The starting design is a nanobody directed at a SpoVG family protein from Eubacteriales.

Target sequence: MIDRENATVKAYASVNLGGEFVIKDIAVVDGQKGLFARMPFRSYKSSDGETKYSDIAFAITDSARHSIEDAVIGAYREALGESKDESPTQSM

Starting nanobody: QVQLQESGGGLVQAGGSLRLSCAASGTIGQILLMGWYRQAPGKEREFVATIDDGGDPDYADSVKGRFTISRDNAKNTVYLQMNSLKPEDTAVYYCAVVAYNGRPRKYWGQGTQVTVSS

Co-folded model of the target and the binder:
């Protein structure tokens, strides 16, 4: 049986911000318009079964959002290029 | 933004059925969750049903076995099939969507009235 809950997530990445902060668990997602970076968030179920979401981290400017996304997607594509030489399995 | 348009509400006799639809449009990122909530007069809004991006549904206990939620990802549309309707199901039904667009954001429809006569 194929696990379908994570079918669109291709990898997870971390970003170092200015050498001072790291954001972990950024997902590389294969969306309708191509790959994008998804900042970490939390989902949980309330006592009545409702699924709710809360933020962990997010960019507050478009410039920051694009910079993070470009870095994450670029690193992902670079890691894929290394796999063609029978390279070691990249942690996703 | 995301705009949500509900349809399918109306007046129906107890024991009858209705099918609600909600189409999402606008600047839509990844849709994480689509669902339905309802609010009867004098009561707080309550969760009815949700369906996530993997197609896994959740239901409030009061509607289990009578209501079925489904979604059409190609149309960004969620449906609620409501069978065996009771007067207690009378409420304004709201579509809700959680979409990722830089962060998870919740969007609400304007609501559609469902009235179940006894």
């Amino acid at each position: 049986m194929i696990d379908r809950e994570n079918a669109t997530v291709k990898a997870y990445a971390s970003v170092n911000l200015g050498g001072e902060f790291v954001i972990k668990d950024i997902a590389v997602v294969d969306g309708q318009k191509g790959l994008f970076a998804r900042m970490p968030f939390r989902s949980y179920k309330s006592s009545d079964g409702e699924t709710k979401y809360s933020d962990i981290a997010f960019a507050i400017t478009d410039s920051a959002r694009h910079s993070i996304e470009d870095a994450v997607i670029g690193a992902y594509r670079e890691a894929l290029g290394e796999s063609k030489d029978e390279s070691p399995t990249q942690s996703m | 933004q995301v705009q949500l348009q509900e349809s399918g509400g109306g007046l129906v006799q107890a024991g009858g059925s209705l099918r609600l639809s909600c189409a999402a449009s606008g600047t839509i990122g990844q849709i994480l969750l689509m669902g339905w909530y309802r609010q009867a007069p004098g009561k707080e809004r309550e969760f009815v049903a949700t369906i996530d991006d993997g197609g896994d549904p959740d239901y409030a206990d009061s509607v289990k076995g009578r209501f079925t939620i489904s979604r059409d990802n190609a149309k960004n549309t969620v449906y609620l099939q409501m069978n065996s309707l009771k007067p207690e199901d009378t409420a304004v039904y709201y579509c809700a969507v959680v979409a990722y667009n830089g962060r998870p954001r919740k969007y609400w429809g304007q609501g559609t009235q469902v009235t179940v006569s006894s």

Residues are numbered sequentially along each chain, not by an antibody scheme. All structures and outcomes here are computed, and none comes from a measurement.

The nanobody lies mainly against the target's strands. Binder L32 and L33 in CDR1, with V98, Y100, R103 and P104 in CDR3, cover a patch rich in aromatics: target F36, F41, Y53 and F58. Framework Y37 and F47 meet the target loop and strand around E50. Binder D58, R103 and K106 form salt bridges with target K45, D55 and E50, respectively.

Each change names a binder residue. Each mutant is built on the reference, the best design so far, and compared with it.

## Mutant 1: G102N+R103F

In CDR3, G102 grazes target M39, F58 and R65, while R103 lies against target F58 and pairs with target D55. The call for G102N+R103F is that predicted binding is sharply down. No reliable pose emerges. Losing the salt bridge or crowding the glycine site could each be responsible.

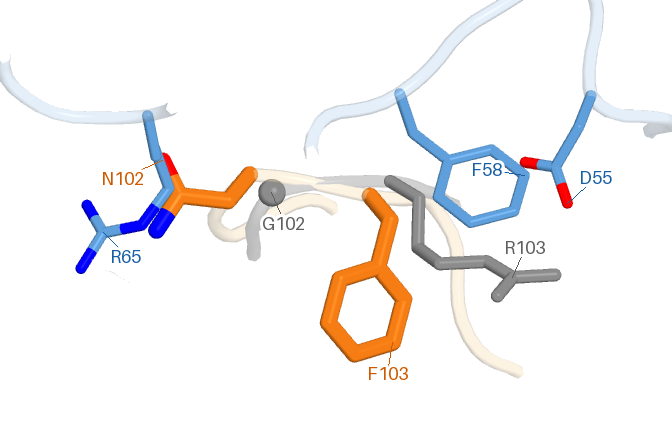
G102N+R103F laid onto the reference pose near target D55, F58 and R65, with old side chains gray, new ones orange and target residues blue. Dashes in these pictures mark polar contacts in a single prediction; the text counts only contacts that most of the models share.

## Mutant 2: D56K+P104L

D56 in CDR2 makes no lasting contact, while P104 rests on target F41 and Y53. The mutant's predicted affinity falls steeply, and its placement is uncertain. The charge reversal and the loss of proline's rigidity cannot be separated here.

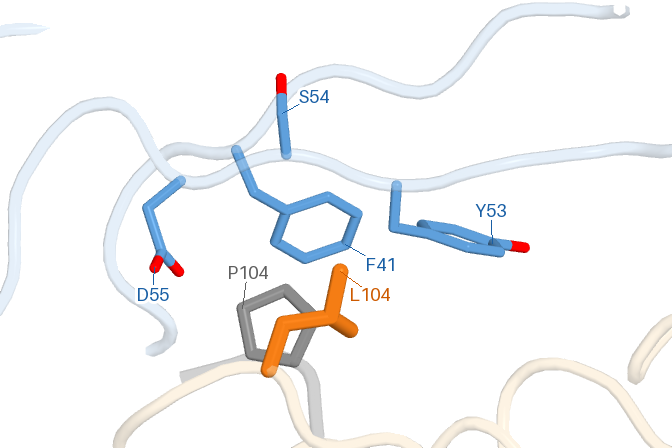
P104L on the reference pose, with target F41, Y53 and D55.

## Mutant 3: D53E

Binder D53, in CDR2, has no stable partner. The modelled consequence of D53E for complex formation is a loss. The glutamate only brushes target E5, N6 and R38, while binder Y37 loses its hydrogen bond to target E50 and binder F47 leaves target G49 and E50. The extra reach apparently gains too little to offset this.

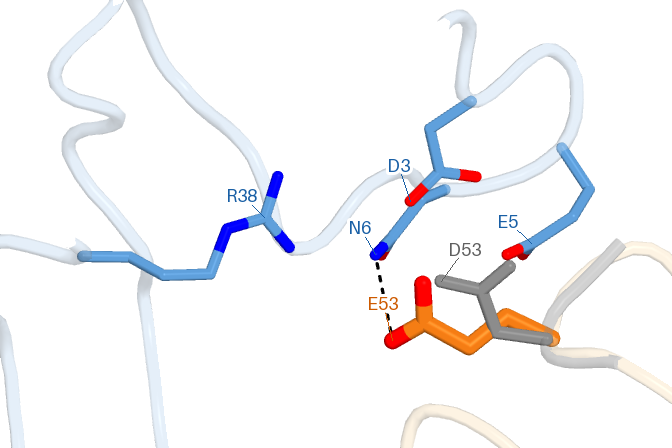
D53E near target E5, N6 and R38, with the old binder laid onto the new pose.

## Mutant 4: Y100I

Y100 sits against target F36, R38 and F41 and hydrogen-bonds to the backbone of target M39. In the model, Y100I seems to bind far less strongly than the reference. It finds no dependable pose. Isoleucine probably cannot replace either the flat ring or the hydroxyl.

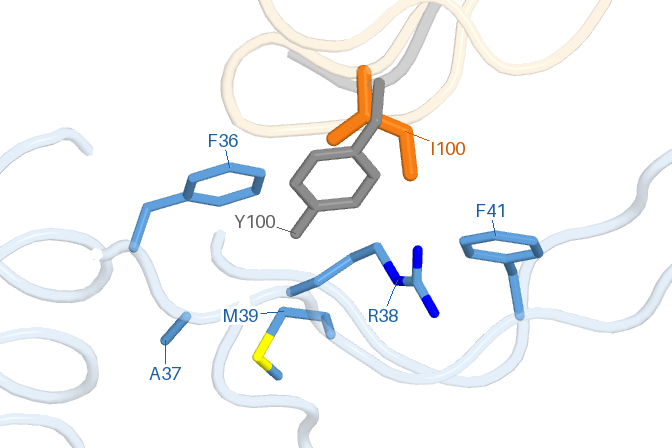
Y100I on the reference pose, with target F36, R38, M39 and F41.

## Mutant 5: L33P+Y100F

Binder L33 touches target T51 and Y53, and Y100 bonds to target M39. This pair is predicted to underperform the reference badly, with no settled pose. Phenylalanine lacks only the hydroxyl, but proline may also distort CDR1, so the hydroxyl's importance remains untested.

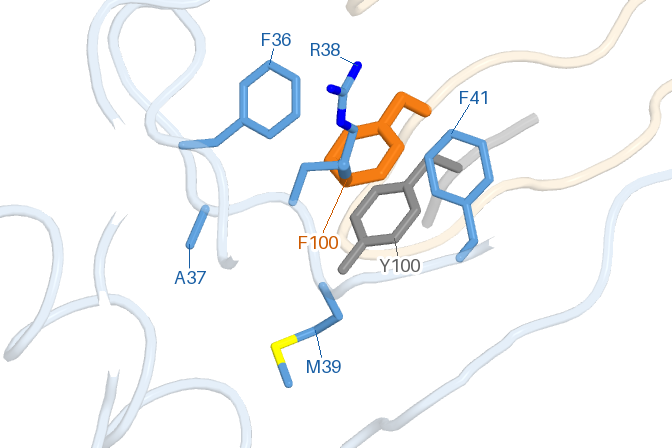
Y100F with target F36, R38, M39 and F41.

## Mutant 6: Y100M+G102E

Y100 and G102 both lie near target M39, the first bonded to it and the second in light contact. Here the computed call is that binding is far down. The complex is poorly defined. Methionine gives up the ring and glutamate adds bulk and charge; either might be the cause.

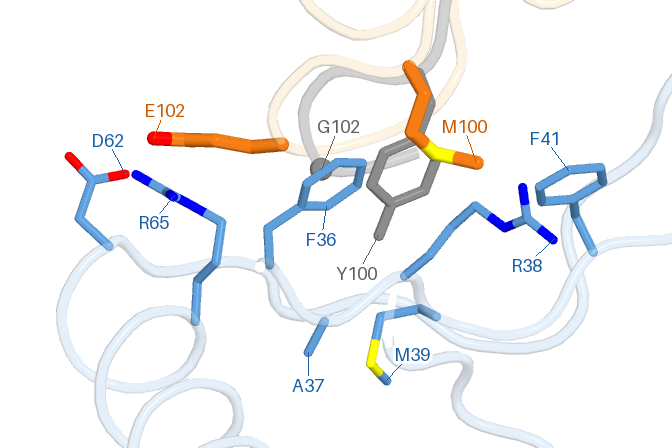
Y100M+G102E on the reference pose, with target F36, R38, M39 and R65.

## Mutant 7: D58N+P104L

Binder D58, in CDR2, pairs with target K45, and P104 contacts target F41 and Y53. Predicted affinity decreases, and the nanobody shifts. N58 trades the salt bridge for a hydrogen bond to the target G49 backbone. L104 keeps both aromatic contacts, adds target S54 and D55, and bonds to D55 through its own backbone, while binder Y100 leaves target F41. Leucine can evidently fit here, but more contacts need not mean a better design.

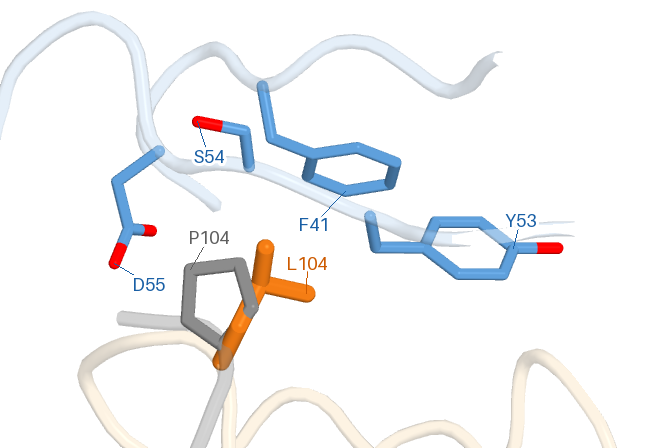
P104L with target F41, Y53, S54 and D55.

## Mutant 8: L32I+Y100E

Binder L32 lies on target F41 and Y53, and Y100 shares F41. The computed effect on complex formation is a large loss. No convincing pose appears. A carboxylate may suit this partly aromatic site poorly despite target R38, though L32I could also contribute.

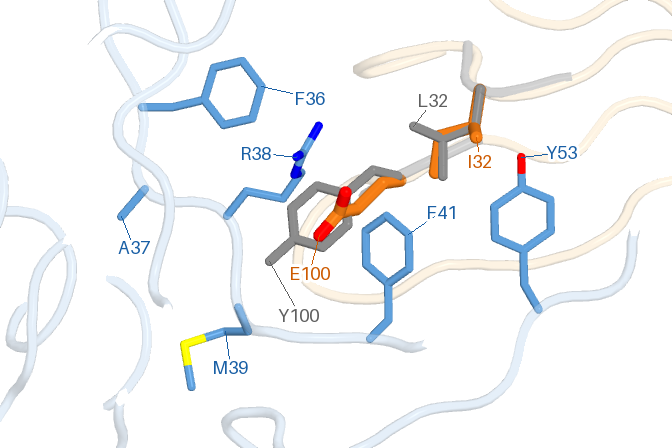
L32I+Y100E on the reference pose, with target F36, R38, F41 and Y53.

## Mutant 9: D56S

D56 has no regular contact with the target. The mutant is expected to bind about as strongly as the reference. Serine finds no partner either, suggesting that this charge contributes little. The change is not kept.

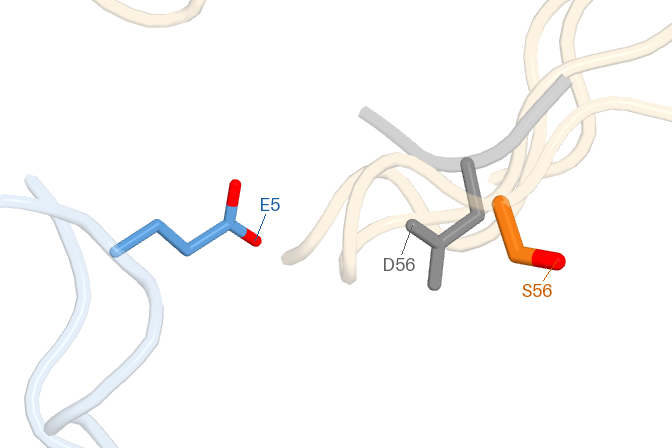
D56S with target E5.

## Mutant 10: D58W+P104Y

Binder D58 supplies the bridge to target K45, and P104 sits on target F41 and Y53. The modelled binder performs far below the reference and has no reliable placement. The lost charge pair or either bulky ring could explain this.

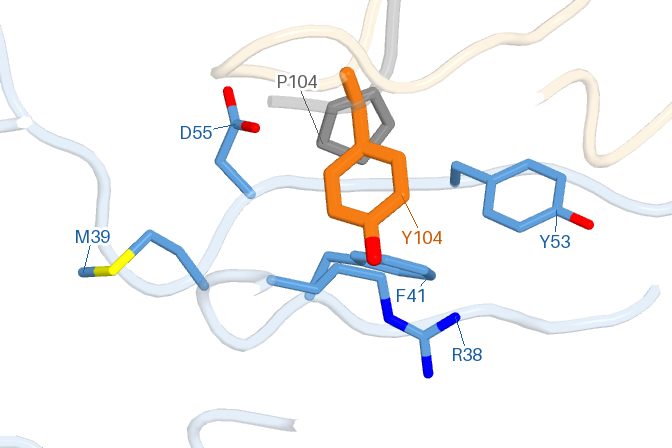
P104Y on the reference pose, with target F41, Y53 and D55.

## Mutant 11: R103F

R103 contacts target F58 and bridges to target D55. For R103F alone, the prediction is that binding drops sharply. No clear pose forms, so this change suffices for a loss like that of mutant 1. A ring might pack against target F58, but it cannot complement the aspartate's charge.

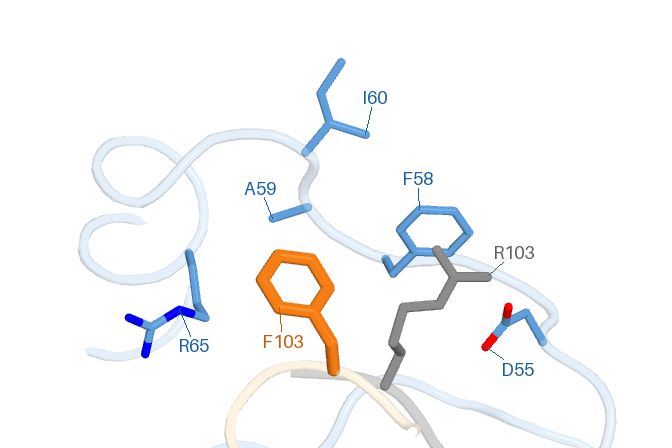
R103F on the reference pose, with target D55, F58 and R65.

## Mutant 12: L32P

Binder L32 covers target F41 and Y53. The mutant's computed affinity decreases greatly, and its pose is unresolved. Proline has less reach and constrains the backbone, which probably spoils the fit against these rings.

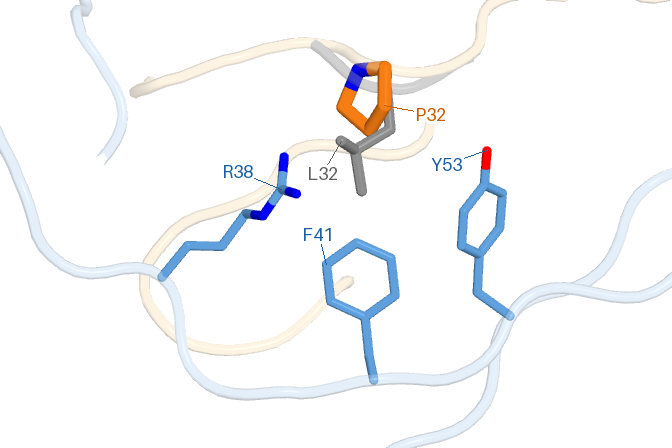
L32P on the reference pose, with target R38, F41 and Y53.

## Mutant 13: Y100N

Y100 combines packing with a hydrogen bond to target M39. The predicted result of Y100N is a heavy loss in complex formation, with no trustworthy pose. Asparagine can form hydrogen bonds but is probably too short to stand in for tyrosine.

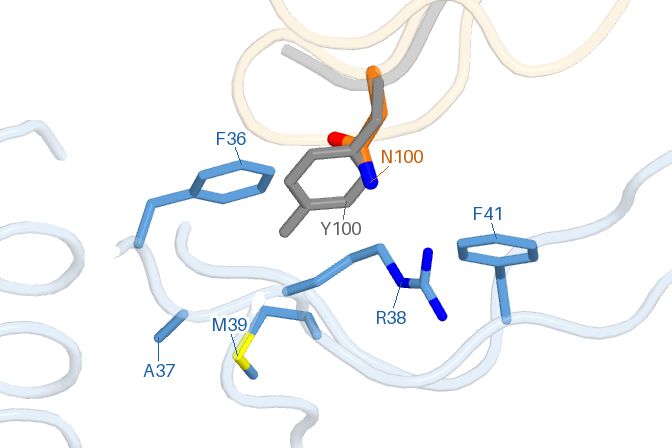
Y100N on the reference pose, with target F36, R38, M39 and F41.

## Mutant 14: Y100L

The Y100 side chain touches target F36, R38 and F41. By prediction, Y100L binds much more weakly than the reference. The model cannot place it with confidence. As with isoleucine, hydrophobicity alone seems insufficient.

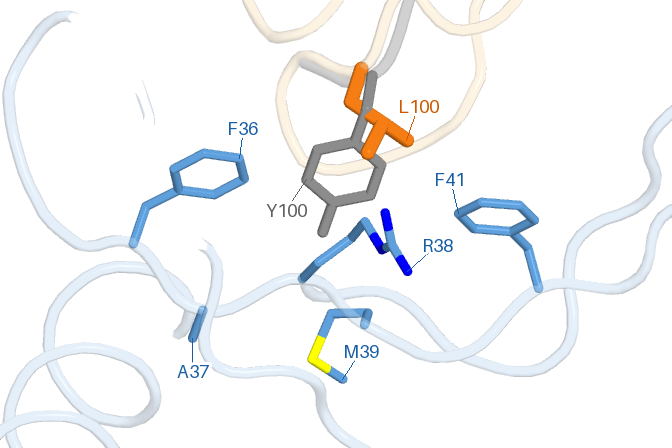
Y100L on the reference pose, with target F36, R38, M39 and F41.

## Mutant 15: Y100D

Y100 lies against the positively charged target R38. The aspartate mutant is computed to fall far short of the reference, with no defined pose. Any attraction to the arginine apparently cannot repay the lost packing and backbone bond.

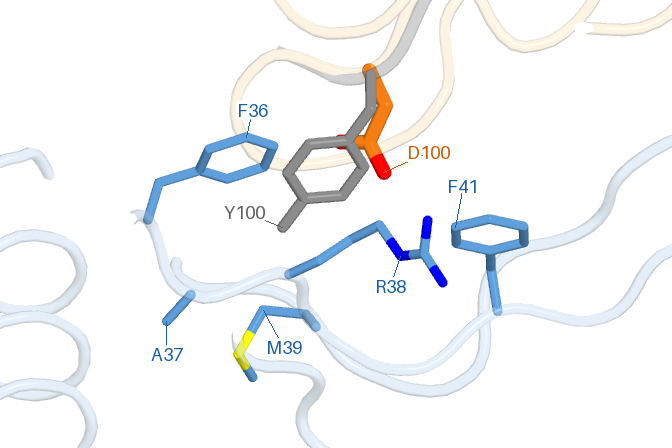
Y100D on the reference pose, with target F36, R38, M39 and F41.

## Mutant 16: L32I

Binder L32 meets the rings of target F41 and Y53. The call for L32I alone is that modelled binding is far down, without a secure pose. Isoleucine matches leucine in size but branches closer to the backbone, so shape probably matters here. Mutant 8 therefore cannot be blamed solely on Y100E.

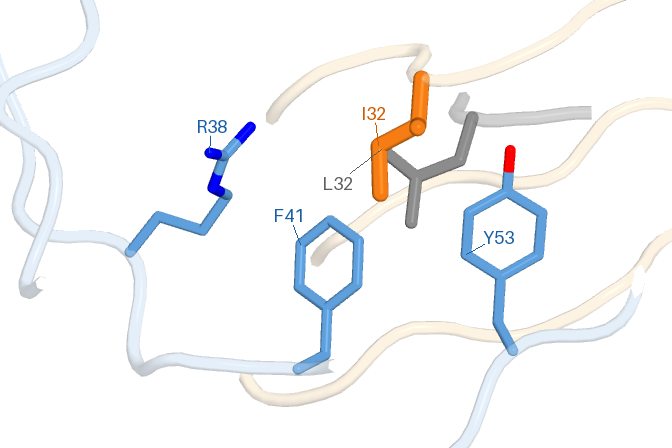
L32I with target R38, F41 and Y53.

## Mutant 17: G29D+D53E

Neither binder G29, in CDR1, nor binder D53 holds a steady contact. Predicted affinity increases, and this mutant becomes the reference.

D29 rests on target F36 and makes a backbone-to-backbone hydrogen bond with target Q32. E53 lies against target N6 and A7, bonding to the A7 backbone, and framework N76 gains a hydrogen bond to target Q32. Since D53E alone was unfavorable, G29D appears decisive, perhaps by anchoring CDR1 so that E53 can engage. Its effect without D53E is unknown.

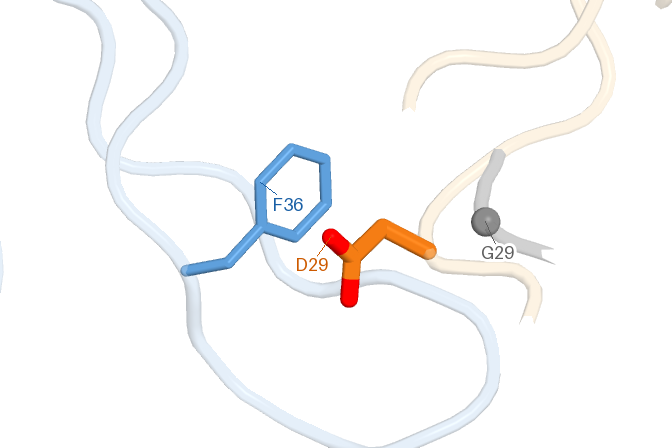
G29D with target F36.

## Mutant 18: P104R

P104, now in the G29D+D53E background, sits on target F41 and Y53. The predicted consequence for complex formation is a gain, and P104R is kept.

R104 retains both aromatic contacts and adds a salt bridge to target D55. Binder T27 picks up target K33, while binder Y100 leaves target F41 and binder R103 stops packing on target D55 but still pairs with it. Arginine probably suits this site because it can lie along the rings and also reach the acid. Leucine and tyrosine offer no such charge, although both were tried only alongside other changes.

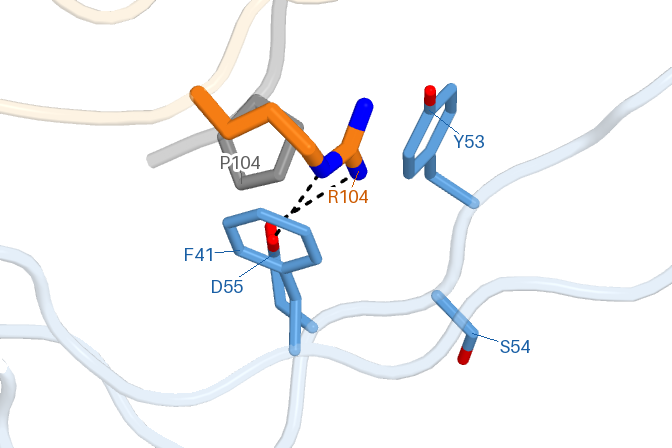
P104R with target F41, Y53, S54 and D55.

## What the target wants

The best design is G29D+D53E+P104R. It is predicted to bind far better than the start, and its interface is modelled with confidence.

Final sequence: QVQLQESGGGLVQAGGSLRLSCAASGTIDQILLMGWYRQAPGKEREFVATIDEGGDPDYADSVKGRFTISRDNAKNTVYLQMNSLKPEDTAVYYCAVVAYNGRRRKYWGQGTQVTVSS

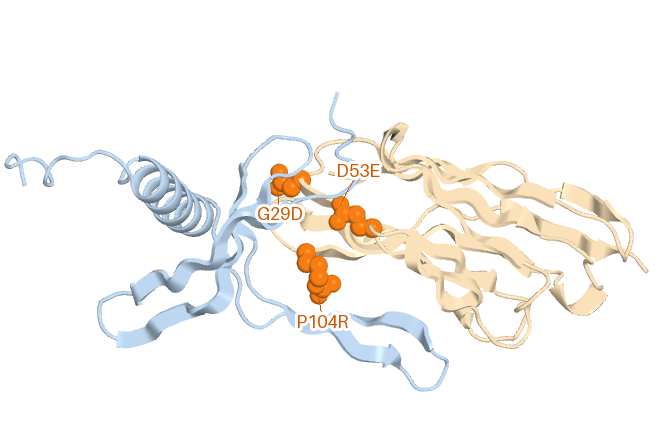
The final complex, with the target pale blue, the binder pale orange and the changed side chains as orange spheres.

At the center, the predictions favor tyrosine at binder position 100, against target F36 and R38 and bonded to the M39 backbone, and leucine at binder position 32, against target F41. They favor arginines at binder positions 103 and 104, which both pair with target D55 while covering neighboring aromatic rings.

At the edge, they favor binder D29 and E53 together. In the final model, D29 also forms a salt bridge with target K33, and E53 holds the target A7 backbone. Binder L33 on target T51 and Y53, binder D58 paired with target K45, and binder Y37, F47 and K106 around target E50 complete the interface, though none was tested alone. Binder position 56 tolerates serine.

The predictions argue against aliphatic or small polar replacements for binder Y100, isoleucine or proline for binder L32, phenylalanine for binder R103, and D53E by itself. They favor preserving the shape of the central side chains while adding contacts at the edge and positive charge near target D55.